The target is the Lcl C-terminal domain-containing protein from Thioalkalivibrio, and the binder is a 64-residue minibinder.

Target sequence: MKRLIAGVALLLAAPLMASADPGDSRYEPIAEGAVIHDHQTGLQWMRCSLGQSWTGQSCSGRADRFTWDQARDLNTEFAGKDGWRLPTMDELQTLVEYRMFNPAIDPTAFPETPPSNFWSSSEAAYDAYYAWSVHFANGFSNWRHKRQRFEARLVRDPE

Starting binder sequence: DDEDELTDEEMAQMKEAFEKIEADPELAEIFYEMVKAKIKSKEPQSGRDMLMIMKLMIALKEQQ

Backbone model:
């Protein structure tokens, strides 16, 4: 049986146009793994939620929580890079993975992500006391009162 | 935070609802288009309201 197929092996090797799957890795670890480059958006993300520490393999410790004003004012150097800021609602939503639950995010790229609300820099259009957040238990977006204390994941534009 | 107050039972129901939606390509398309539309229209998505909607969509599909 195997010998009868030997001549057909050439025909079976005719390439289907295997879709070039660029996303064998959407998320590329850079900066010793502490930063995630997202090839889908071009954005770079702190791998850990702010307040956690990158161990070389995971995010350890408790994530910090902020009022919206505190989160909006976050500006730090990290991993030898500048320009870290609170993401917009649209940017933060790009991290949602609805095939995942509790948390709704890629657990390999973003380990130990709290399944809780994360602030965005986007304000609610008609109510100055509210801003948008994403809840990473389920990935749903809602506006929240700015005095509430939520986690943050910082982002930067690519160079 | 009303999403943060989902009971353990509601969380389990939401997990099951996501699994059923993901297993049905037609439901998945309808659900994710609705989610995207709410994002574009800046409509909030409370977890309890979304769970109710998901359960209704599943129930209607199962009756077909």

The structures, contacts and binding outcomes described here all came from a structure prediction model; none was measured in the laboratory.

The first change was Y32E, in the binder's second helix. The candidate was expected to be a stronger binder than the starting design, so Glu32 was carried forward. Tyr32 had rested against the target's Tyr98, and Glu32 still did. Elsewhere, binder Phe18 picked up a contact with target Asn138, while Met11 lost one with Asn102. Those small shifts don't explain the gain. What they do show is that an aromatic ring at position 32 was not needed to keep the contact with Tyr98.

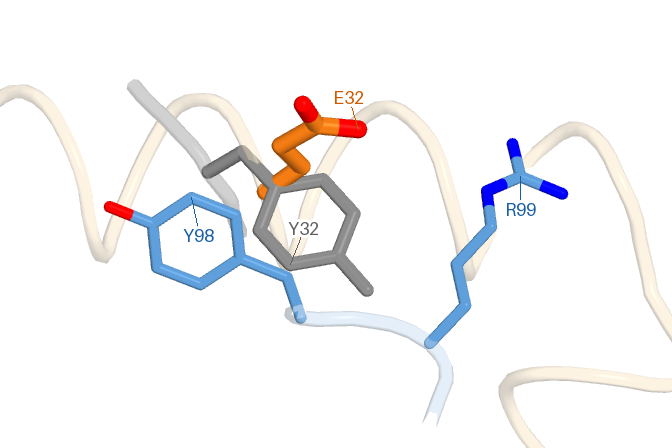
Close-up of Y32E, with the old side chain in gray, the new one in orange, and the target's Tyr98 and Arg99 in blue. Only one of the repeated predictions is pictured each time, with dashes for its possible hydrogen bonds; the text goes by what most predictions agree on, which may be fewer bonds.

Next came V35G, one turn further along the same helix. This candidate was expected to be a much weaker binder, and the parent stayed as it was. In the parent, Val35 lay against the target's Tyr98. With glycine there, the model no longer settled on a reliable binding arrangement, so the new contacts can't be read. A likely reason is that glycine has no side chain to offer Tyr98 and also tends to loosen a helix.

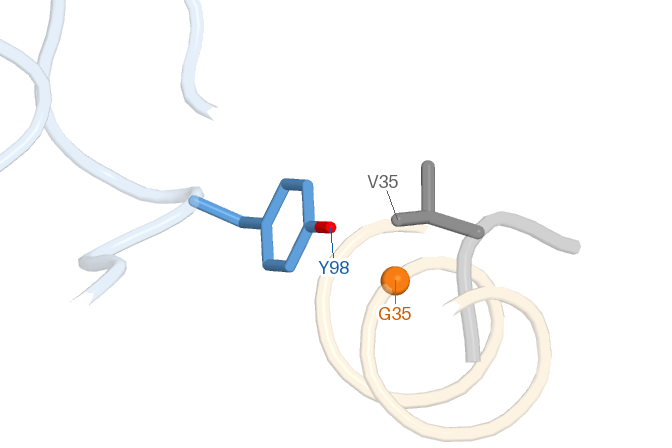
Close-up of V35G, with the target's Tyr98 drawn.

F18M and F31A were then made together, the first in helix 1 and the second in helix 2. The pair was expected to be a much weaker binder than the parent, and neither change was kept. Phe18 had been in contact with the target's Phe101, Asn138 and Phe140, and Phe31 with Phe140. The prediction gave no dependable placement for the new side chains. Both changes removed an aromatic ring from a site facing aromatic target residues, which may be why the candidate suffered, but the pair can't show which loss mattered more.

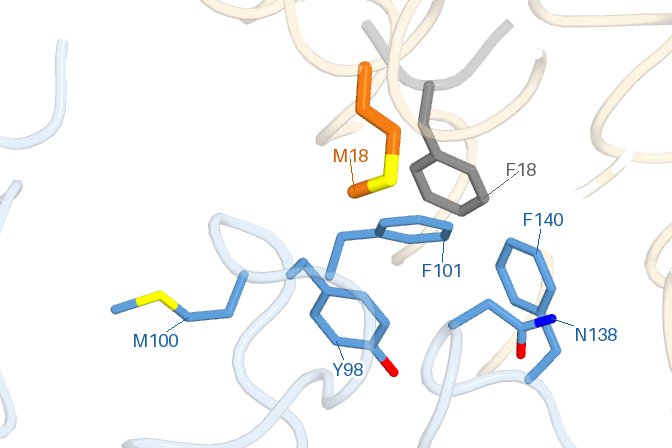
Close-up of F18M, with the target's Tyr98, Met100, Phe101, Asn138 and Phe140 drawn.

F31Y tested position 31 alone, and here the candidate was expected to bind about as strongly as the parent, which was retained. Tyr31 made only glancing contact with the target's Tyr98 and Phe140. Around it, binder Phe18 moved away from Asn138 and Phe140 towards Arg99 and Met100, Glu32 formed a salt bridge with Arg99, and Glu3 lost its salt bridge with Arg144. Tyrosine keeps the aromatic ring, which probably helps explain why this site accepted it.

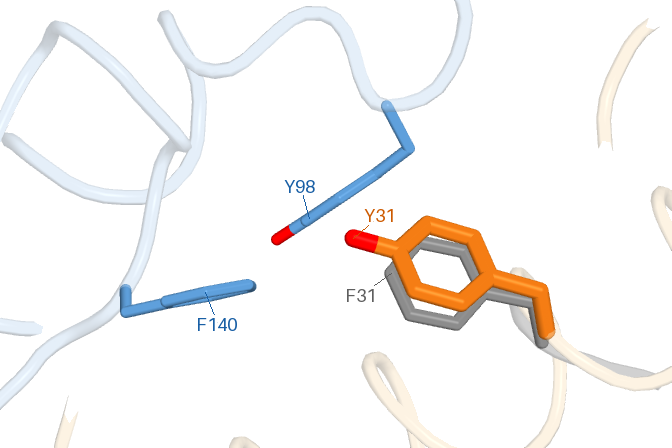
Close-up of F31Y, with the target's Tyr98 and Phe140 drawn.

E3P changed the loop at the start of the binder. The candidate was expected to be no better and no worse than the parent, so Glu3 stayed for the time being. Glu3 had formed a salt bridge with the target's Arg144, and Pro3 made no lasting contact with the target. Neighboring Asp4 gained a hydrogen bond to Asn142, which may have made up for part of the loss. Either way, the salt bridge from position 3 looked dispensable.

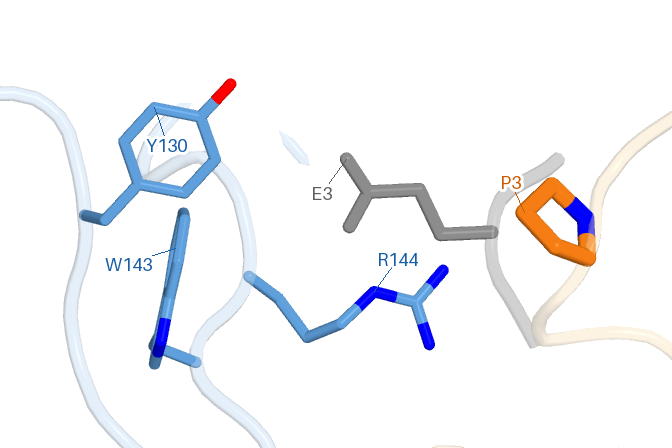
Close-up of E3P, with the target's Tyr130, Trp143 and Arg144 drawn.

M14S, in helix 1, was expected to be a weaker binder than the parent and was dropped. Met14 had reached the target's Phe101, Asn138 and Phe140; Ser14 kept only Phe101. The whole binder also shifted, with Phe18 giving up Asn138 and Phe140 for Met100, Glu3 losing Arg144, and Glu32 pairing with Arg99. Serine is smaller and more polar than methionine, so it probably covers this largely hydrophobic patch less well.

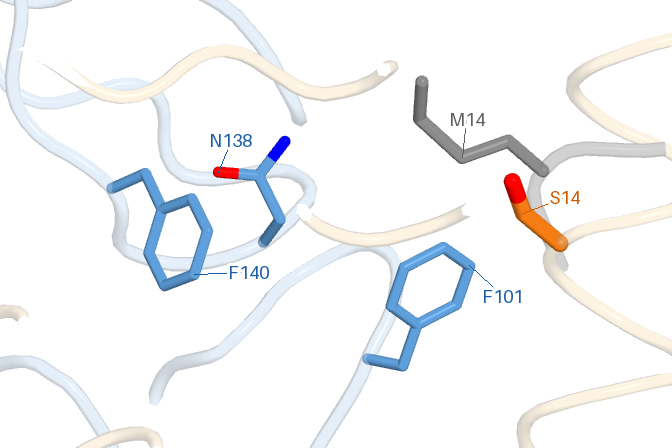
Close-up of M14S, with the target's Phe101, Asn138 and Phe140 drawn.

F18H was combined with S46D, which sits in the loop before helix 3. The candidate was expected to be a stronger binder, and both changes passed into the new parent. Phe18 had touched Phe101, Asn138 and Phe140. The side chain of His18 instead hydrogen-bonded to the target's backbone at Tyr98 and Met100, while resting against Met100 and Phe101. At position 46, both serine and aspartate only grazed Asn142. The new contacts point towards His18 as the source of the gain, perhaps because it adds polar bonds while remaining aromatic, but the two changes were never separated.

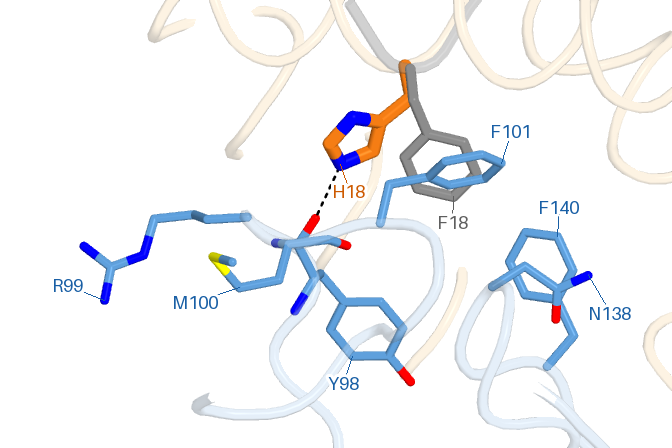
Close-up of F18H, with the target's Tyr98, Arg99, Met100, Phe101, Asn138 and Phe140 drawn.

K15E reversed a charge in helix 1. The candidate was expected to be about as strong a binder as the parent, and Lys15 was retained. Lysine and glutamate both lay against the target's Phe101. Phe101 carries no charge, so it is plausible that the sign of the charge at position 15 made little difference.

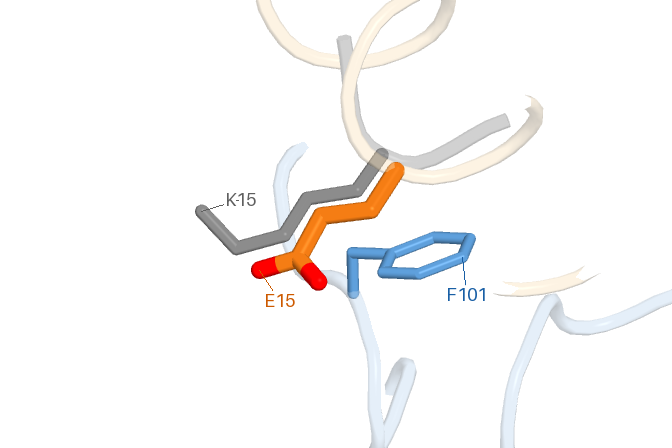
Close-up of K15E, with the target's Phe101 drawn.

E5L and Q45S altered two loops at once. Together they were expected to make a much weaker binder, and the parent was unchanged. Glu5 had only brushed the target's Asn117 and His135. Gln45 had been far more engaged: it touched Phe140, its side chain hydrogen-bonded to the backbone of Ser141, and its own backbone bonded to that of Ser141 as well. No trustworthy arrangement emerged for the double change. Serine's shorter side chain may be unable to replace glutamine's, though the leucine at position 5 could have contributed.

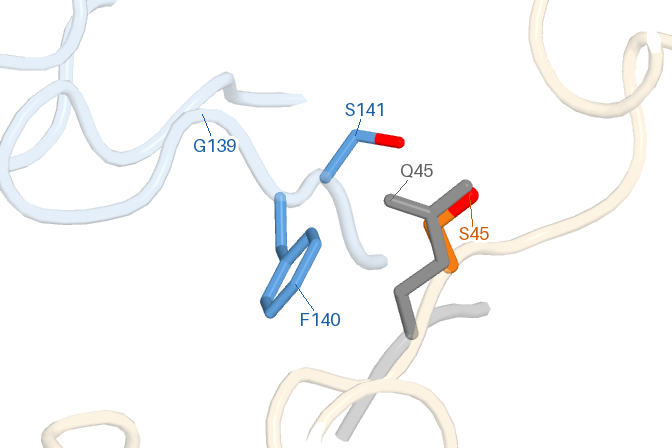
Close-up of Q45S, with the target's Gly139, Phe140 and Ser141 drawn.

E22A, near the end of helix 1, was paired with E43M in the loop after helix 2. This candidate was expected to be a weaker binder than the parent, and neither change was adopted. Glu22 had lain against the target's Arg99, a contact Ala22 did not keep. Residue 43 grazed Trp132 before and after. His18 also lost its bond to the backbone of Met100, and Glu32 exchanged its contact with Tyr98 for a salt bridge with Arg99. Alanine is probably too short to hold Arg99, but E43M can't be ruled out as a contributor.

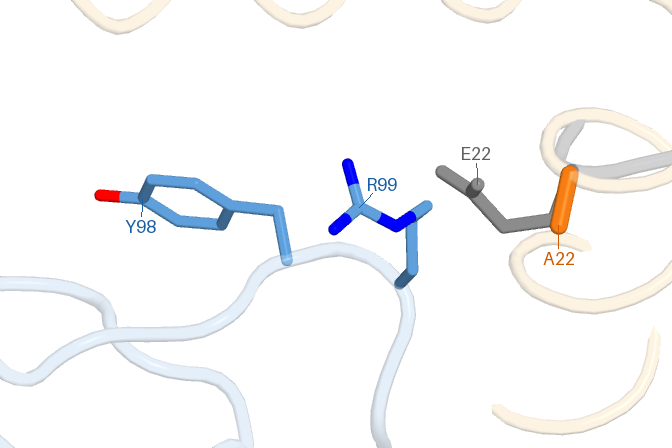
Close-up of E22A, with the target's Tyr98 and Arg99 drawn.

I39P placed a proline in helix 2. The candidate was expected to be a weaker binder, so Ile39 stayed. Ile39 had touched the target's Gln93, and Pro39 held no steady contact. His18 lost both its contact with Met100 and its bond to that residue's backbone, although Met11, His18 and Val35 gained contacts with Asn102, Arg99 and Phe140 respectively. Proline commonly disrupts helices, which is a reasonable explanation for the poorer result.

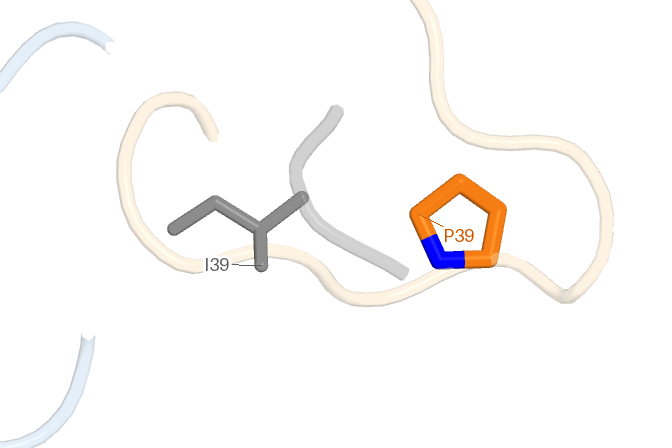
Close-up of I39P, with the old binder laid onto the new pose and no target residue close enough to be drawn.

I39H returned to the same position, this time together with E3P. The candidate was expected to be a stronger binder than the parent, and both changes were carried forward. His39 kept Gln93, added contacts with Met89 and Asp90, and hydrogen-bonded to Asp90. Pro3 again made no steady contact, where Glu3 had by now only skimmed Arg144. Asp2 gained a hydrogen bond to Gln148 and Glu5 one to His135, while His18 lost its bond to the backbone of Met100. E3P had made little difference in the earlier parent, so I39H is the likelier source of the gain, perhaps through its polar contact with Asp90. That remains an inference.

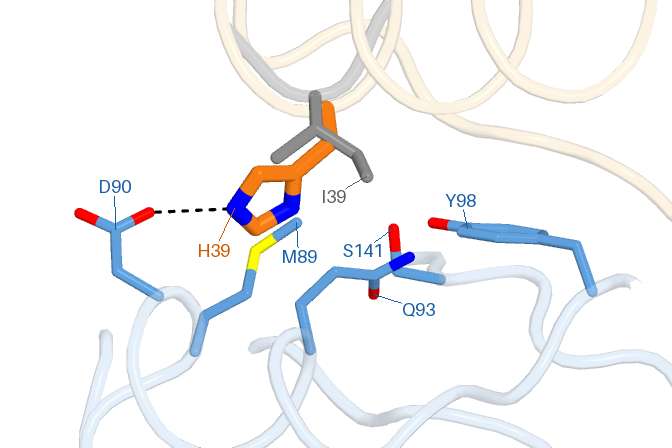
Close-up of I39H, with the target's Met89, Asp90, Gln93, Tyr98 and Ser141 drawn.

D2N and E5Y then removed two acidic side chains from the binder's first loop. The pair was expected to be a weaker binder, and the parent kept both acids. Asp2 had formed a salt bridge with the target's Arg144 and a hydrogen bond to Gln148; Asn2 made only slight contact in that area. Glu5 had hydrogen-bonded to Asn117 and His135, whereas Tyr5 merely grazed His135. Neutral asparagine can't form a salt bridge with arginine, which fits the result, but the share owed to each change is unknown.

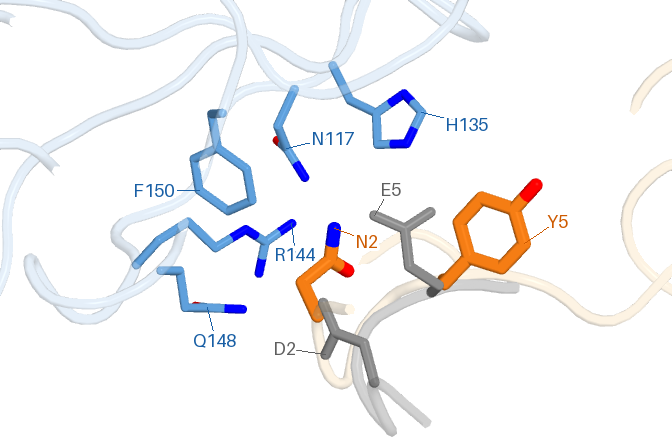
Close-up of D2N and E5Y, with the target's Asn117, His135, Arg144, Gln148 and Phe150 drawn.

M11R in helix 1 was joined by P44L in the loop after helix 2. The candidate was expected to be a much weaker binder than the parent, and both changes were discarded. Met11 had rested on the target's Phe101, but Arg11 found no lasting partner. Leu44 kept Pro44's contacts with Trp132 and Trp143 and added Asn142. Asp2 lost its bond to Gln148, Asp4 its contact with Arg144, and Met14 its contact with Asn138. Putting a charge where a hydrophobic side chain had met Phe101 is the more obvious fault, though the trial doesn't isolate it.

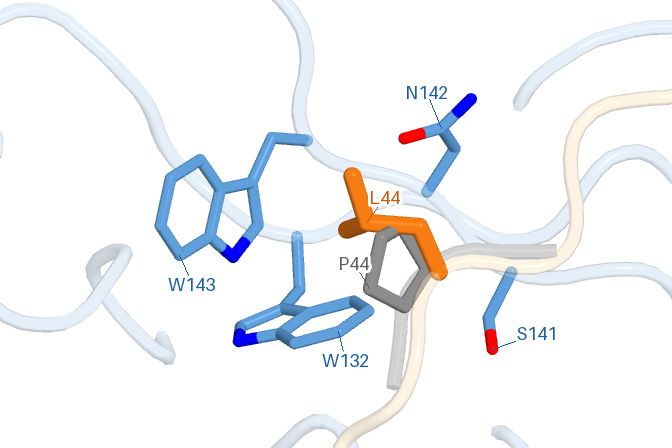
Close-up of P44L, with the target's Trp132, Ser141, Asn142 and Trp143 drawn.

E32K and H39A changed two sites in helix 2. The candidate was expected to bind about as well as the parent, which was left alone. Lys32 stayed against the target's Tyr98, just as Glu32 had. Ala39 kept Gln93 but lost Met89 and Asp90, including the hydrogen bond to Asp90. Binder Lys42 gained contacts with Met89 and Trp132, which may have offset that loss. The result is a caution against giving too much weight to the hydrogen bond from His39.

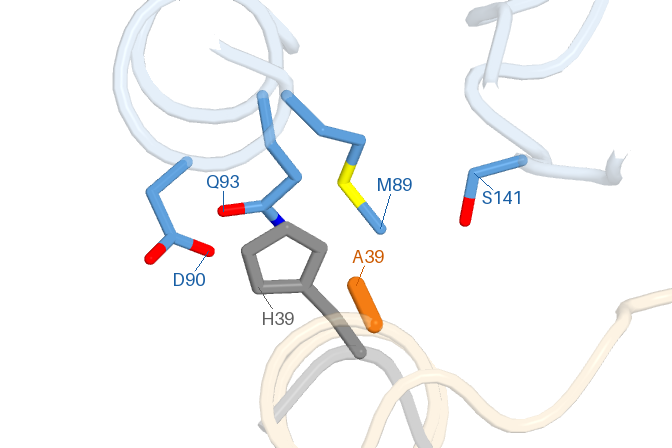
Close-up of H39A, with the target's Met89, Asp90, Gln93 and Ser141 drawn.

E32F was tried with K42W, the latter in the loop after helix 2. This candidate was expected to be a much weaker binder, and the parent stood. Glu32 had touched the target's Tyr98, and Lys42 had formed a salt bridge with Asp90. The model reached no firm arrangement for the changed binder. Tryptophan can't replace lysine's positive charge opposite Asp90, which may have hurt, but the effect of Phe32 is mixed in with it.

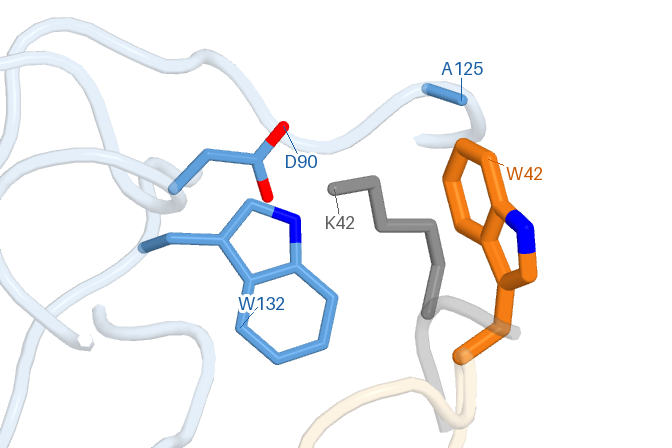
Close-up of K42W, with the target's Asp90, Ala125 and Trp132 drawn.

H18Y tested another aromatic side chain at position 18. On its own, it was expected to make a weaker binder than the parent, so His18 remained. His18 had hydrogen-bonded to the backbone of the target's Tyr98 and touched Met100 and Phe101. Tyr18 kept Phe101, lost Met100, and bonded to the backbone of Asn138 instead. In the first loop, Asp2 exchanged Gln148 for Asn117 and His135, Asp4 left Arg144, and Glu5 lost His135. Tyrosine is larger than histidine, and accommodating it may have disturbed these neighboring contacts.

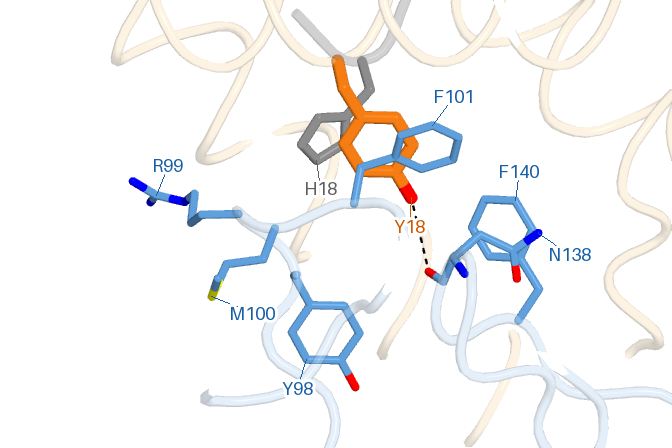
Close-up of H18Y, with the target's Tyr98, Arg99, Met100, Phe101, Asn138 and Phe140 drawn.

D4E in the first loop was combined with F31I in helix 2. The candidate was expected to be a much weaker binder, and the parent did not change. Asp4 had formed a salt bridge with the target's Arg144, but Glu4 lay against His135 instead. Phe31 had covered Phe140, and Ile31 made no steady contact. His18 also lost its bond to the backbone of Tyr98. Glutamate has the same charge as aspartate but is longer, so its size may not suit this spot; losing the ring at position 31 is an equally plausible cause.

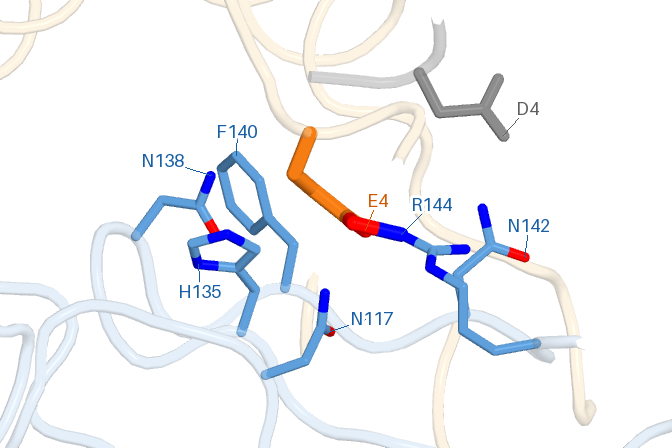
Close-up of D4E, with the old binder laid onto the new pose and the target's Asn117, His135, Asn138, Phe140, Asn142 and Arg144 drawn.

E22Q was made together with E32L. The candidate was expected to be neither stronger nor weaker than the parent, and both glutamates were kept. Gln22 still lay against the target's Arg99, and Leu32 against Tyr98. His18 regained its bond to the backbone of Met100, while Asp2 lost Gln148, Val35 lost Phe140 and Lys36 lost Tyr98. Glutamine is close to glutamate in size but has no charge, so reach may matter more than charge at position 22.

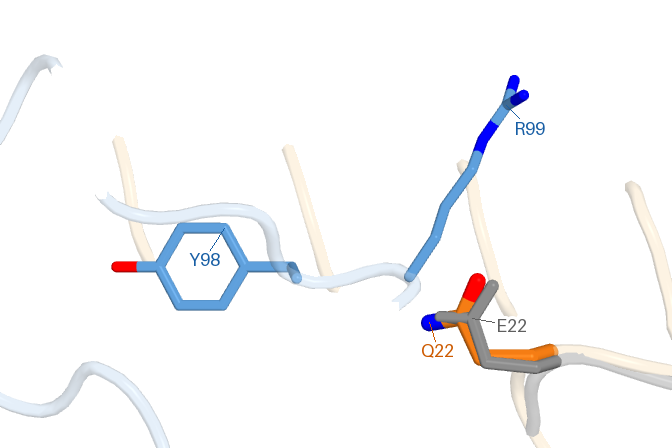
Close-up of E22Q, with the target's Tyr98 and Arg99 drawn.

The best design overall was therefore the parent that emerged from E3P and I39H, which also carried Y32E, F18H and S46D. It was expected to be a much stronger binder than the starting design, and its interface was predicted with confidence.

Final binder sequence: DDPDELTDEEMAQMKEAHEKIEADPELAEIFEEMVKAKHKSKEPQDGRDMLMIMKLMIALKEQQ

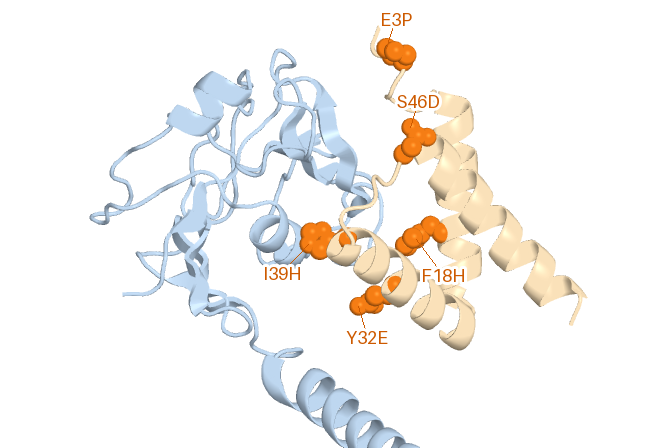
The whole final complex, with the target in pale blue, the binder in pale orange, and the side chains that differ from the start shown as orange spheres.

Taken together, the predictions favor a binder that covers the target's Tyr98, Phe101 and Phe140 with well-fitted hydrophobic and aromatic side chains. Val35 and Met14 have the clearest support, since changing either one alone, to glycine or serine, was predicted to weaken binding. Met11 appears to belong to the same group, although its replacement by arginine was tested only alongside another change. Position 31 seems to want an aromatic ring: tyrosine was tolerated, while alanine and isoleucine appeared only in pairs that fared much worse. At position 18, histidine is favored over tyrosine, and its bonds to the target's backbone are a plausible reason.

Around this patch, the predictions favor polar and charged partners. Asp2 and Asp4 suit Arg144, Glu5 suits Asn117 and His135, Gln45 suits the backbone of Ser141, and Lys42 suits Asp90. Each of these was disturbed only in combination with another change, so the case for any one of them is suggestive. Position 22 seems to need a side chain long enough to reach Arg99, charged or not.

Other sites are more forgiving. Position 15 accepted either charge, and position 3 did not need its acid. Position 32 accepted glutamate, lysine or leucine, with glutamate predicted to be better than the original tyrosine. At position 39, histidine came with a gain, yet alanine, tested alongside E32K, cost little; proline is the choice to avoid there.

The predictions advise against glycine or proline within helix 2, against a small polar residue at position 14, and, more tentatively, against a charge at position 11, a bulky aromatic at position 42, or the loss of the acids facing Arg144.